Engineer: How does a small protein grip a site where aromatic and aliphatic side chains lie among many charged ones? It has to cover the greasy surface without stranding a charge or crowding like charges together. The target is a bacterial carboxymuconolactone decarboxylase-like domain-containing protein, and the binder is a helical minibinder of 64 residues.

Target sequence: MVSAGPFLDRAVPEAWRAAQGLATTVRDAASARGLSAPESELVKVRVSQLNRCAYCLDLHSREARRAGVAQQKLDLLPAWREVALFDERERAVLAVAEAATTLPVTDEADADLLGARSALGDDAFVAAAWVAATINAFNRISILSRHPVRLRDDDGTVTR

Starting binder: DDEIRKELLRELRALLKAAKKAGATPRLIDAIKDAIGLTKNYPGEDGLVEDVDDYASWSIGNPF

Co-folded model of the target and the binder:
């Protein structure tokens, strides 16, 4: 079992406050620019899969379902390019999630970003990009802090 | 012997009630409920306050 390291949010509370402020601003901007909560959660889940952030995966899988993302979409998300399940806007925000996370940006990723911008329009595209950048930062804070994934019983109640 | 746990639960349940009255998001409500579950099911009281405080910082305090 990996030992709990210092939580970055506890160790530098002023940095955590700034990150909280960024997160609130991005959430509000995304809502104002027409990025839906399900679309935002799809980005957060996909980025967390790519970075293998266990804490953020646990959180955002649950939040995505609360926002109305179908379970089948979450189950198939790692293979989203291979299935017709995701609509044009969903595929666009997932392309943004991939490009923002798997660096460096290749020519193929640039083409994907142009297509995503066309499908979303500028406002929602910028919102998706900010959500992707922000969850990437939060993934890294959580990974380096070694935030534990809490265990749950069948009722969803935290047991450890 | 459970006095720390009982006190912590009282505080968390009061926080939950206040959050519901204030119209807190479902995300924040769930985070508080999770802290209650952690407190209820924690083995013993050694480390309990520290672990709940750690959880509150990241989970309850995370708006994203």

Analyst: All the structures and binding effects discussed here are predicted by computation, and none is measured.

Engineer: What do G37A in the binder's second helix and D53A and D54N in its third do?

Analyst: They are predicted to strengthen binding, and this mutant becomes the running best. Gly37 only grazes target Thr157 and Val158, whereas the methyl of Ala37 rests against Val158. Asn54 keeps the aspartate's contact with target Phe7 but trades a salt bridge to target Arg10 for a hydrogen bond. Position 53 hardly reaches that arginine either way. Added packing and alanine's preference for helices may both contribute, though no swap can be credited alone.

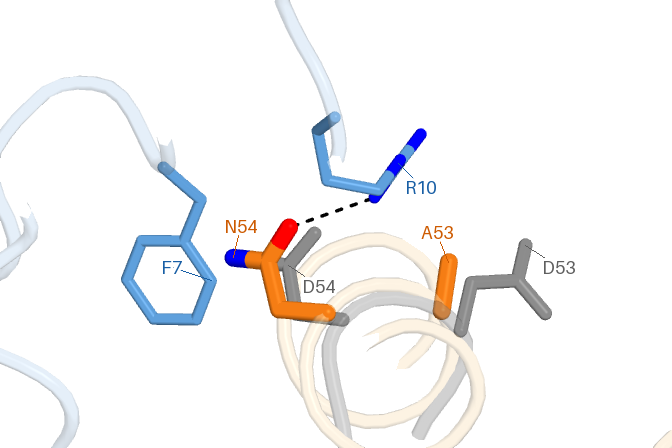
D54N and D53A beside target Phe7 and Arg10, with old side chains in gray, new ones in orange and target residues in blue. Dashes in these pictures mark polar contacts in a single prediction; the text counts only contacts that most of the models share.

Engineer: What about R27Q in the second helix, with V49E and A56V in the third?

Analyst: That mutant comes out ahead in the prediction, so its swaps carry forward. Binder Arg27 lies against target Leu59 and Glu63, but its positive charge is near target Lys44. Gln27 keeps the packing without the charge, which may relieve repulsion, although binder Asp30 now sits close to the like charge of target Glu63. Positions 49 and 56 have no lasting target contact before or after.

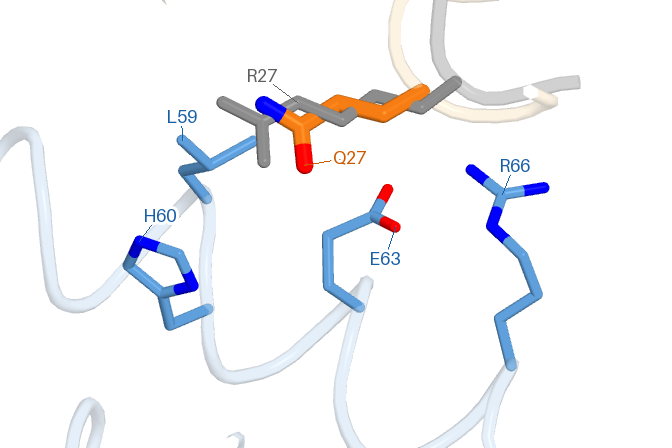
R27Q with target Leu59, His60, Glu63 and Arg66.

Engineer: And L28K in the second helix with Y55H in the third?

Analyst: Predicted binding is stronger, making this the running best. Binder Tyr55 leans on target Arg150, while the smaller His55 scarcely reaches it. Neither leucine nor lysine at 28 engages the target, so the contacts do not explain the gain.

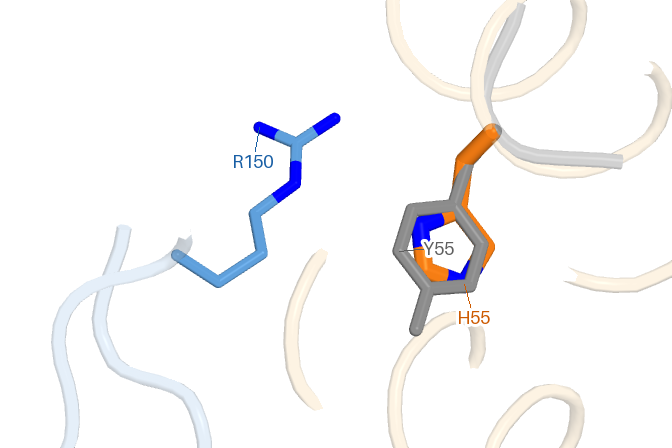
Binder Y55H beside target Arg150.

Engineer: How do H55W and W58K in the third helix fare with F64H at the tip of the tail?

Analyst: Predicted binding is far weaker, and the swaps are dropped. In the running best, binder Trp58 nestles among target Asp9, Trp16, Tyr55, Phe138, Ile141, Ser142 and His147, hydrogen bonding to that histidine. Binder Phe64 fills a patch lined by target Ala23, Val26, Lys44, Val131, Thr134, Ile135 and Phe138. The mutant cannot be placed reliably on the target, so its contacts are unknown. A charged lysine and a polar histidine probably suit these largely nonpolar surroundings poorly, but their effects cannot be separated from that of Trp55.

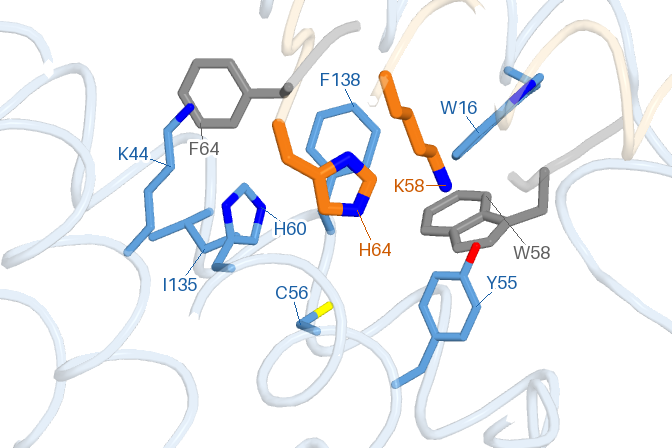
F64H and W58K with target Trp16, Lys44, Tyr55, His60, Ile135 and Phe138.

Engineer: What of D2E near the amino terminus and I60V in the third helix?

Analyst: Predicted binding is about the same, so the running best stands. One swap lengthens an acid and the other trims a branched side chain, at positions with no steady hold on the target in either form.

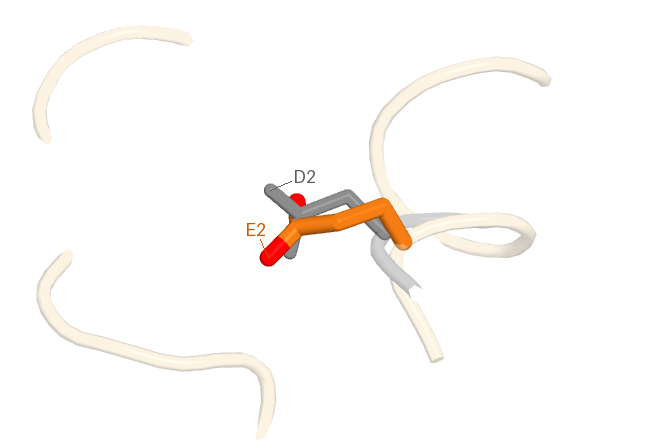
D2E, with no target residue near enough to draw.

Engineer: Suppose I60V comes with K20R in the first helix instead?

Analyst: The calculation has no real preference, and neither swap is kept. Position 20 stays positive and, like 60, stays out of the interface.

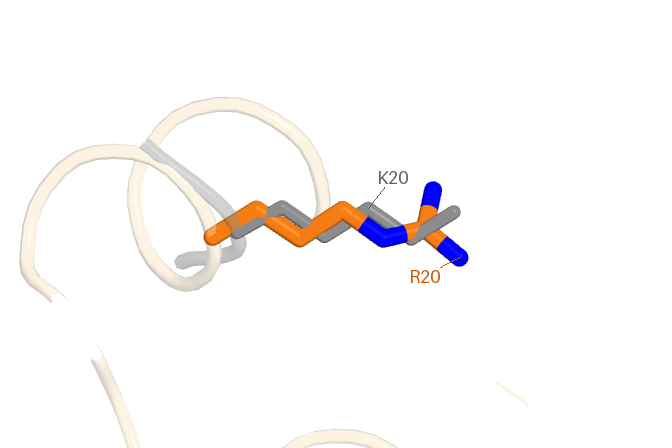
K20R, with no target residue within drawing range.

Engineer: And K20R with D46E, in the loop before the third helix?

Analyst: The pair is expected neither to help nor to hurt, and is set aside. Both swaps preserve charge, and the extra reach of Glu46 finds no partner on the target.

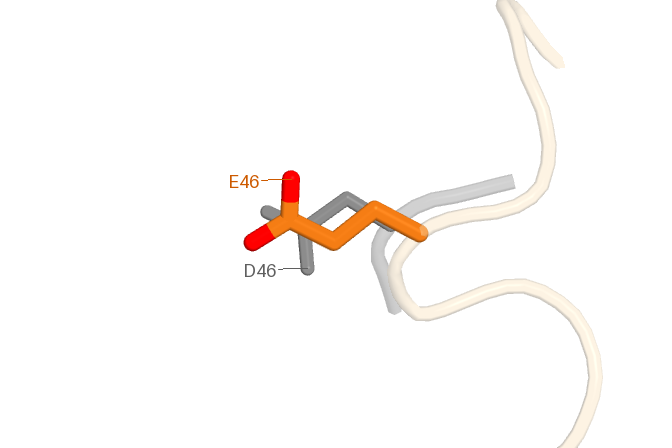
D46E, with no target residue close enough to show.

Engineer: What if E7A in the first helix joins K20R and D46E?

Analyst: This mutant is about level in the prediction, leaving the running best in place. Ala7 removes a negative charge, but none of these positions engages the target before or after.

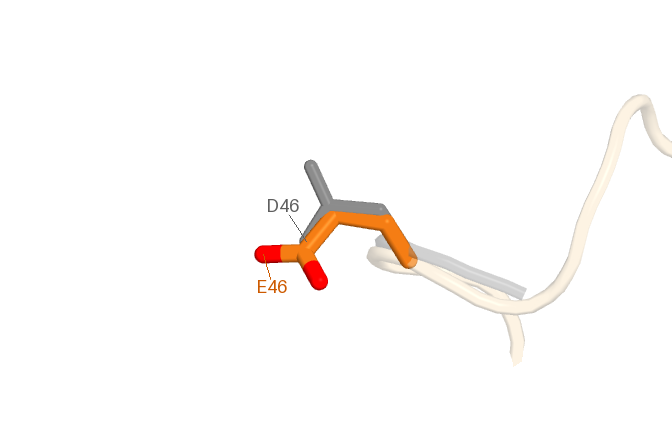
D46E in the mutant that also carries E7A and K20R, with no target residue in range.

Engineer: How about the neighboring swaps K20R and K21E?

Analyst: Predicted binding hardly moves, and they are not retained. Glu21 reverses a charge, which could matter beside the target's arginines, but this stretch of the first helix lies away from them.

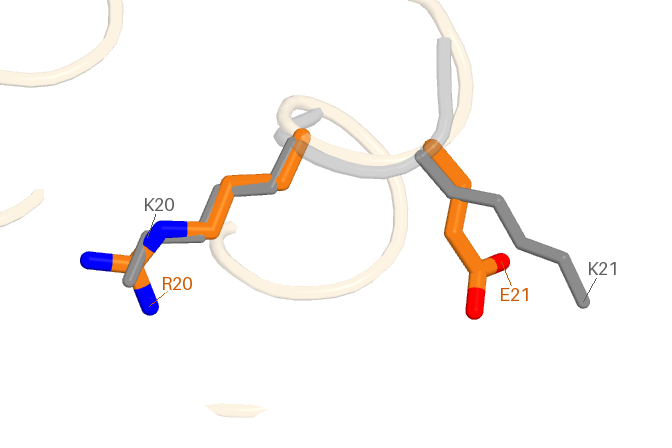
K20R and K21E, with no target residue nearby to draw.

Engineer: What happens with D51N in the third helix and N62R in the tail?

Analyst: They are predicted to weaken binding and are discarded. Binder Asp51 forms a salt bridge with target Arg150, which Asn51 reduces to a hydrogen bond. Arg62 keeps the asparagine's contacts with target Trp16 and Phe138, reaches Leu59 and hydrogen bonds to His60. Meanwhile, binder Trp58 loses its backbone hydrogen bond to target Asp9, and binder Phe64 comes off target Phe138. The longer side chain may win its contacts by unsettling its aromatic neighbors.

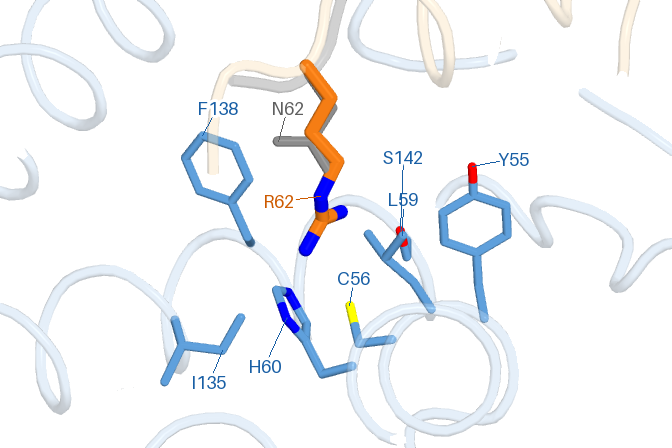
N62R with target Tyr55, Leu59, His60 and Phe138.

Engineer: And L38Q, N41F and Y42R, around the end of the second helix?

Analyst: That mutant comes out behind in the prediction, so the running best holds. Binder Leu38 touches target Arg150 and Val158, while Gln38 keeps only Arg150. Phe41 still rests on target Thr159, but its ring cannot replace the asparagine's hydrogen bond to the Val158 backbone. Position 42 has no regular partner either way. Binder Asp51 also loses its salt bridge to target Arg150, while binder Asp30 gains one to target Arg62. A looser hold on the target's carboxy-terminal loop is a plausible cause.

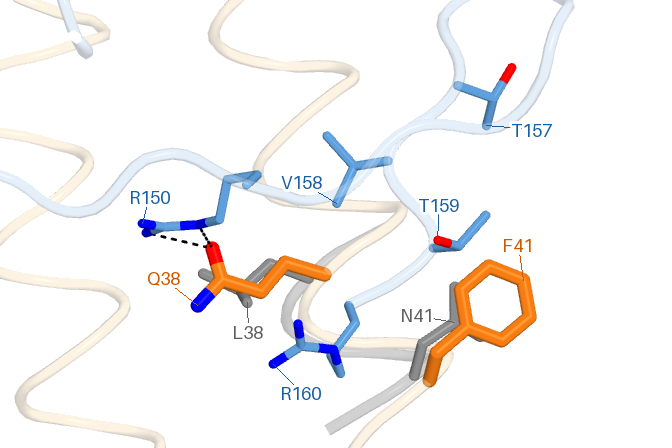
N41F and L38Q with target Arg150, Val158 and Thr159.

Engineer: What do P26W and Q27H in the second helix do alongside N62W?

Analyst: They are strongly disfavored by the calculation and go no further. Trp26 lies against target Arg66 as proline does, and His27 keeps target Leu59 but loses Glu63. Trp62 spreads beyond target Trp16 and Phe138 onto Tyr55, Cys56 and Leu59, and binder Pro63 now meets Trp16 and Phe138 too. However, binder Trp58 loses target Phe138 and its backbone bond to Asp9, and the backbone of binder Phe64 loses its bond to target His60. Bulk at 62 may compete for surface that Trp58 already covers, though the helix swaps could share the blame.

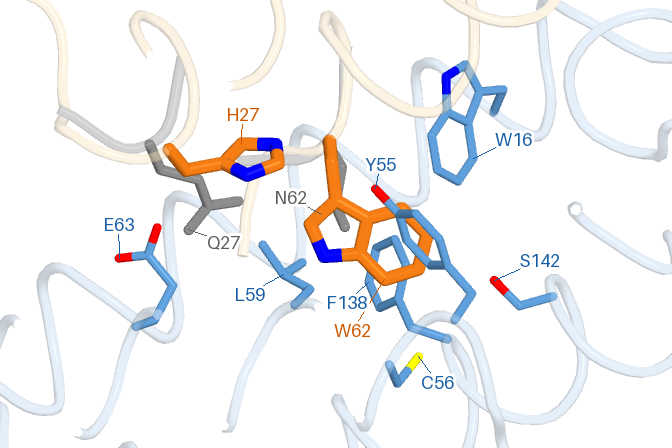
N62W and Q27H with target Trp16, Tyr55, Cys56, Leu59, Glu63 and Phe138.

Engineer: How does D30E in the second helix fare with D51M and F64L?

Analyst: Predicted binding is essentially unchanged, and the running best stays. Leu64 retains much of the phenylalanine's patch but loses target Val26, Val131 and the backbone bond to His60. Met51 gives up the salt bridge to target Arg150. Binder Asn41 lets go of target Val158 and Thr159, and binder Asn62 of target Trp16. The longer Glu30, still near target Glu63, pairs with Arg62 as well as Arg66. That may offset the losses, or they may simply cost little.

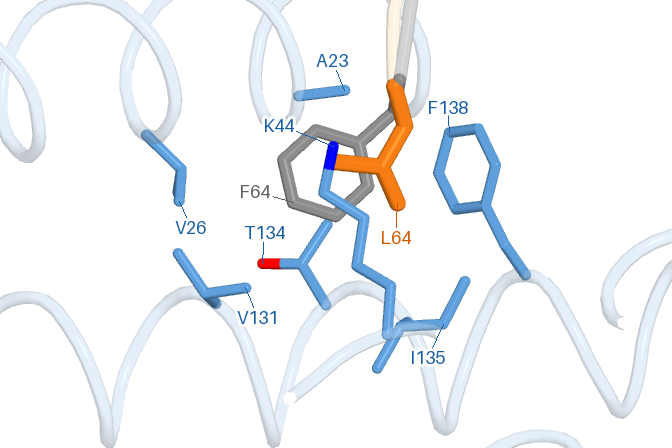
F64L with target Ala23, Val26, Lys44, Val131, Thr134, Ile135 and Phe138.

Engineer: What about D51P with the tail swaps P63E and F64W?

Analyst: This mutant falls far behind in the prediction and is dropped. Pro51 loses the salt bridge to target Arg150 and puts a residue with no backbone hydrogen bond donor into a helix. Glu63 exchanges proline's packing against target Gln20 and Ala23 for a salt bridge to target Arg27. Trp64 covers the phenylalanine's patch and reaches that arginine too, but loses the backbone bond to target His60. A strained helix, a floppier tail or an oversized ring could each be responsible.

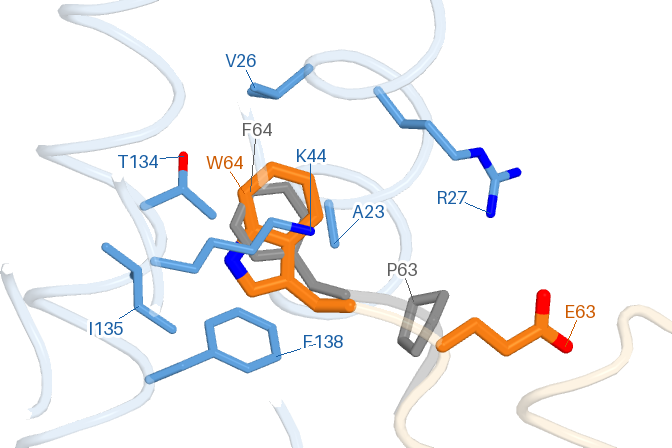
F64W and P63E with target Ala23, Val26, Arg27, Lys44 and Phe138.

Engineer: And Q27R with I60F and G61N, at the end of the third helix?

Analyst: They are expected to hurt binding greatly, so none is kept. Binder Arg27 touches target Leu59 and Glu63 as glutamine does, and Phe60 finds no steady partner. The backbone of Gly61 hydrogen bonds to target Gln20, whereas Asn61 merely brushes Gln20 and Trp16. Binder Trp58 also loses its backbone bond to target Asp9. Glycine may allow a close approach that a side chain obstructs, although this mutant does not isolate it.

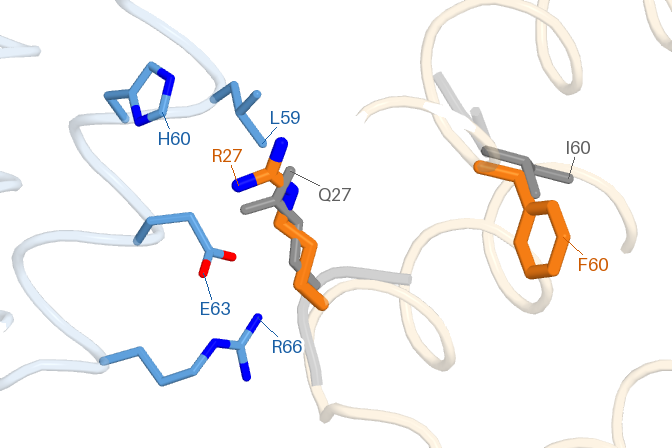
Q27R and I60F with target Leu59, His60, Glu63 and Arg66.

Engineer: What comes of Q27M, S57F in the third helix, and N62Y?

Analyst: Predicted binding is weaker, and the running best is unchanged. Met27 keeps the glutamine's contacts. Phe57 lies across target Asp9, Arg10, Pro13 and Trp16 but lacks the serine hydroxyl that bonds to Asp9. Tyr62 leaves target Trp16, keeps Phe138, and adds Leu59 and a hydrogen bond to His60. Binder Trp58 loses target Phe138 and its backbone bond to Asp9, while binder Phe64 loses its backbone bond to target His60. The same losses accompany Trp62, which suggests crowding by a large ring.

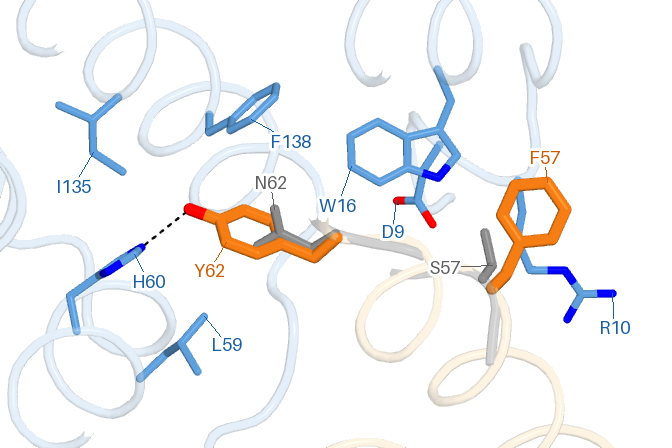
N62Y and S57F with target Asp9, Arg10, Trp16, Leu59, His60 and Phe138.

Engineer: How about A37I, with P43D in the loop after the second helix?

Analyst: The prediction is about even, so they are not adopted. Ile37 rests on target Val158 just as alanine does. Asp43 loses proline's contact with target Arg160 and forms no salt bridge despite the opposite charge. Binder Asn41 also releases target Val158 and Thr159, suggesting that these edge contacts are dispensable or compensated.

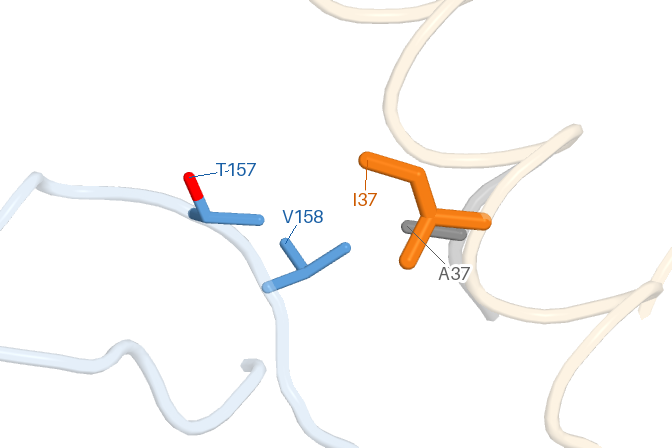
A37I beside target Thr157 and Val158.

Engineer: What do N62D and F64S do in the tail?

Analyst: The pair is disfavored by the calculation and is not kept. Ser64 holds none of the phenylalanine's contacts, and Asp62 leaves target Trp16 and Phe138 for a salt bridge with Arg17. The binder shifts: its Trp58 stops packing against target Asp9 and Trp16 and meets Phe7, its His55 hydrogen bonds to target Arg150, and its Glu50 loses a salt bridge to target Arg10. A small hydroxyl side chain probably cannot anchor the tail in a greasy patch.

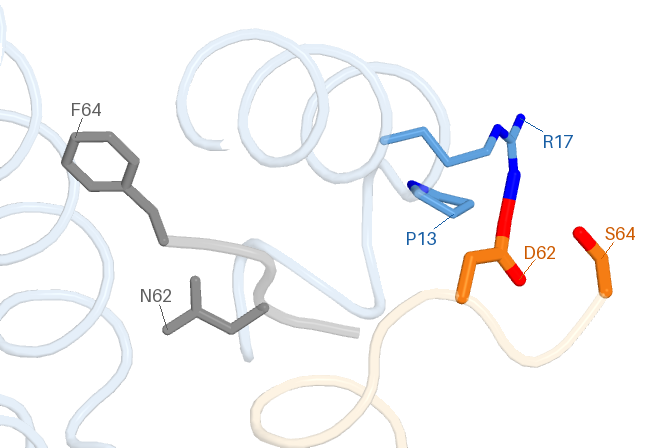
F64S and N62D near target Pro13 and Arg17, with the old binder laid onto the new pose.

Engineer: Which design is best overall?

Analyst: The one carrying R27Q, L28K, G37A, V49E, D53A, D54N, Y55H and A56V. Its predicted binding is far stronger than the starting binder's, and its interface is modelled with confidence.

Final binder: DDEIRKELLRELRALLKAAKKAGATPQKIDAIKDAIALTKNYPGEDGLEEDVANHVSWSIGNPF

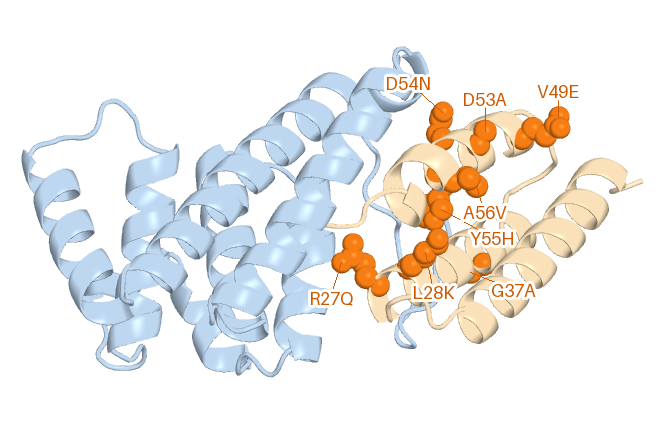
The whole final complex, with the target in pale blue, the binder in pale orange and side chains that differ from the start as orange spheres.

Engineer: So what does this target want from a binder?

Analyst: The predictions favor large nonpolar anchors: binder Trp58 among target Trp16, Tyr55 and Phe138, and binder Phe64 against target Val26, Val131 and Ile135. Leucine at 64 is tolerated in one combination. Around the anchors, they favor the binder's compact Ser57, Gly61, Asn62 and Pro63.

At the rim, the favored binder has neutral Gln27 against target Leu59 and nonpolar Ala37 and Leu38 against target Val158. Its Asp30, Asp34, Glu50 and Asp51 pair with target Arg66, Arg152, Arg10 and Arg150, respectively, though neutral Asn54 suggests that not every possible salt bridge is needed. The swaps in the first helix make little predicted difference.

The calculation disfavors mutants with polar or charged anchors, bulk at 62, asparagine at 61, or proline at 51 alongside an altered tail. Because the swaps come in groups, these are inferences about each position. The recurring predicted pattern is that extra contacts near the tail do not pay when the anchors lose theirs.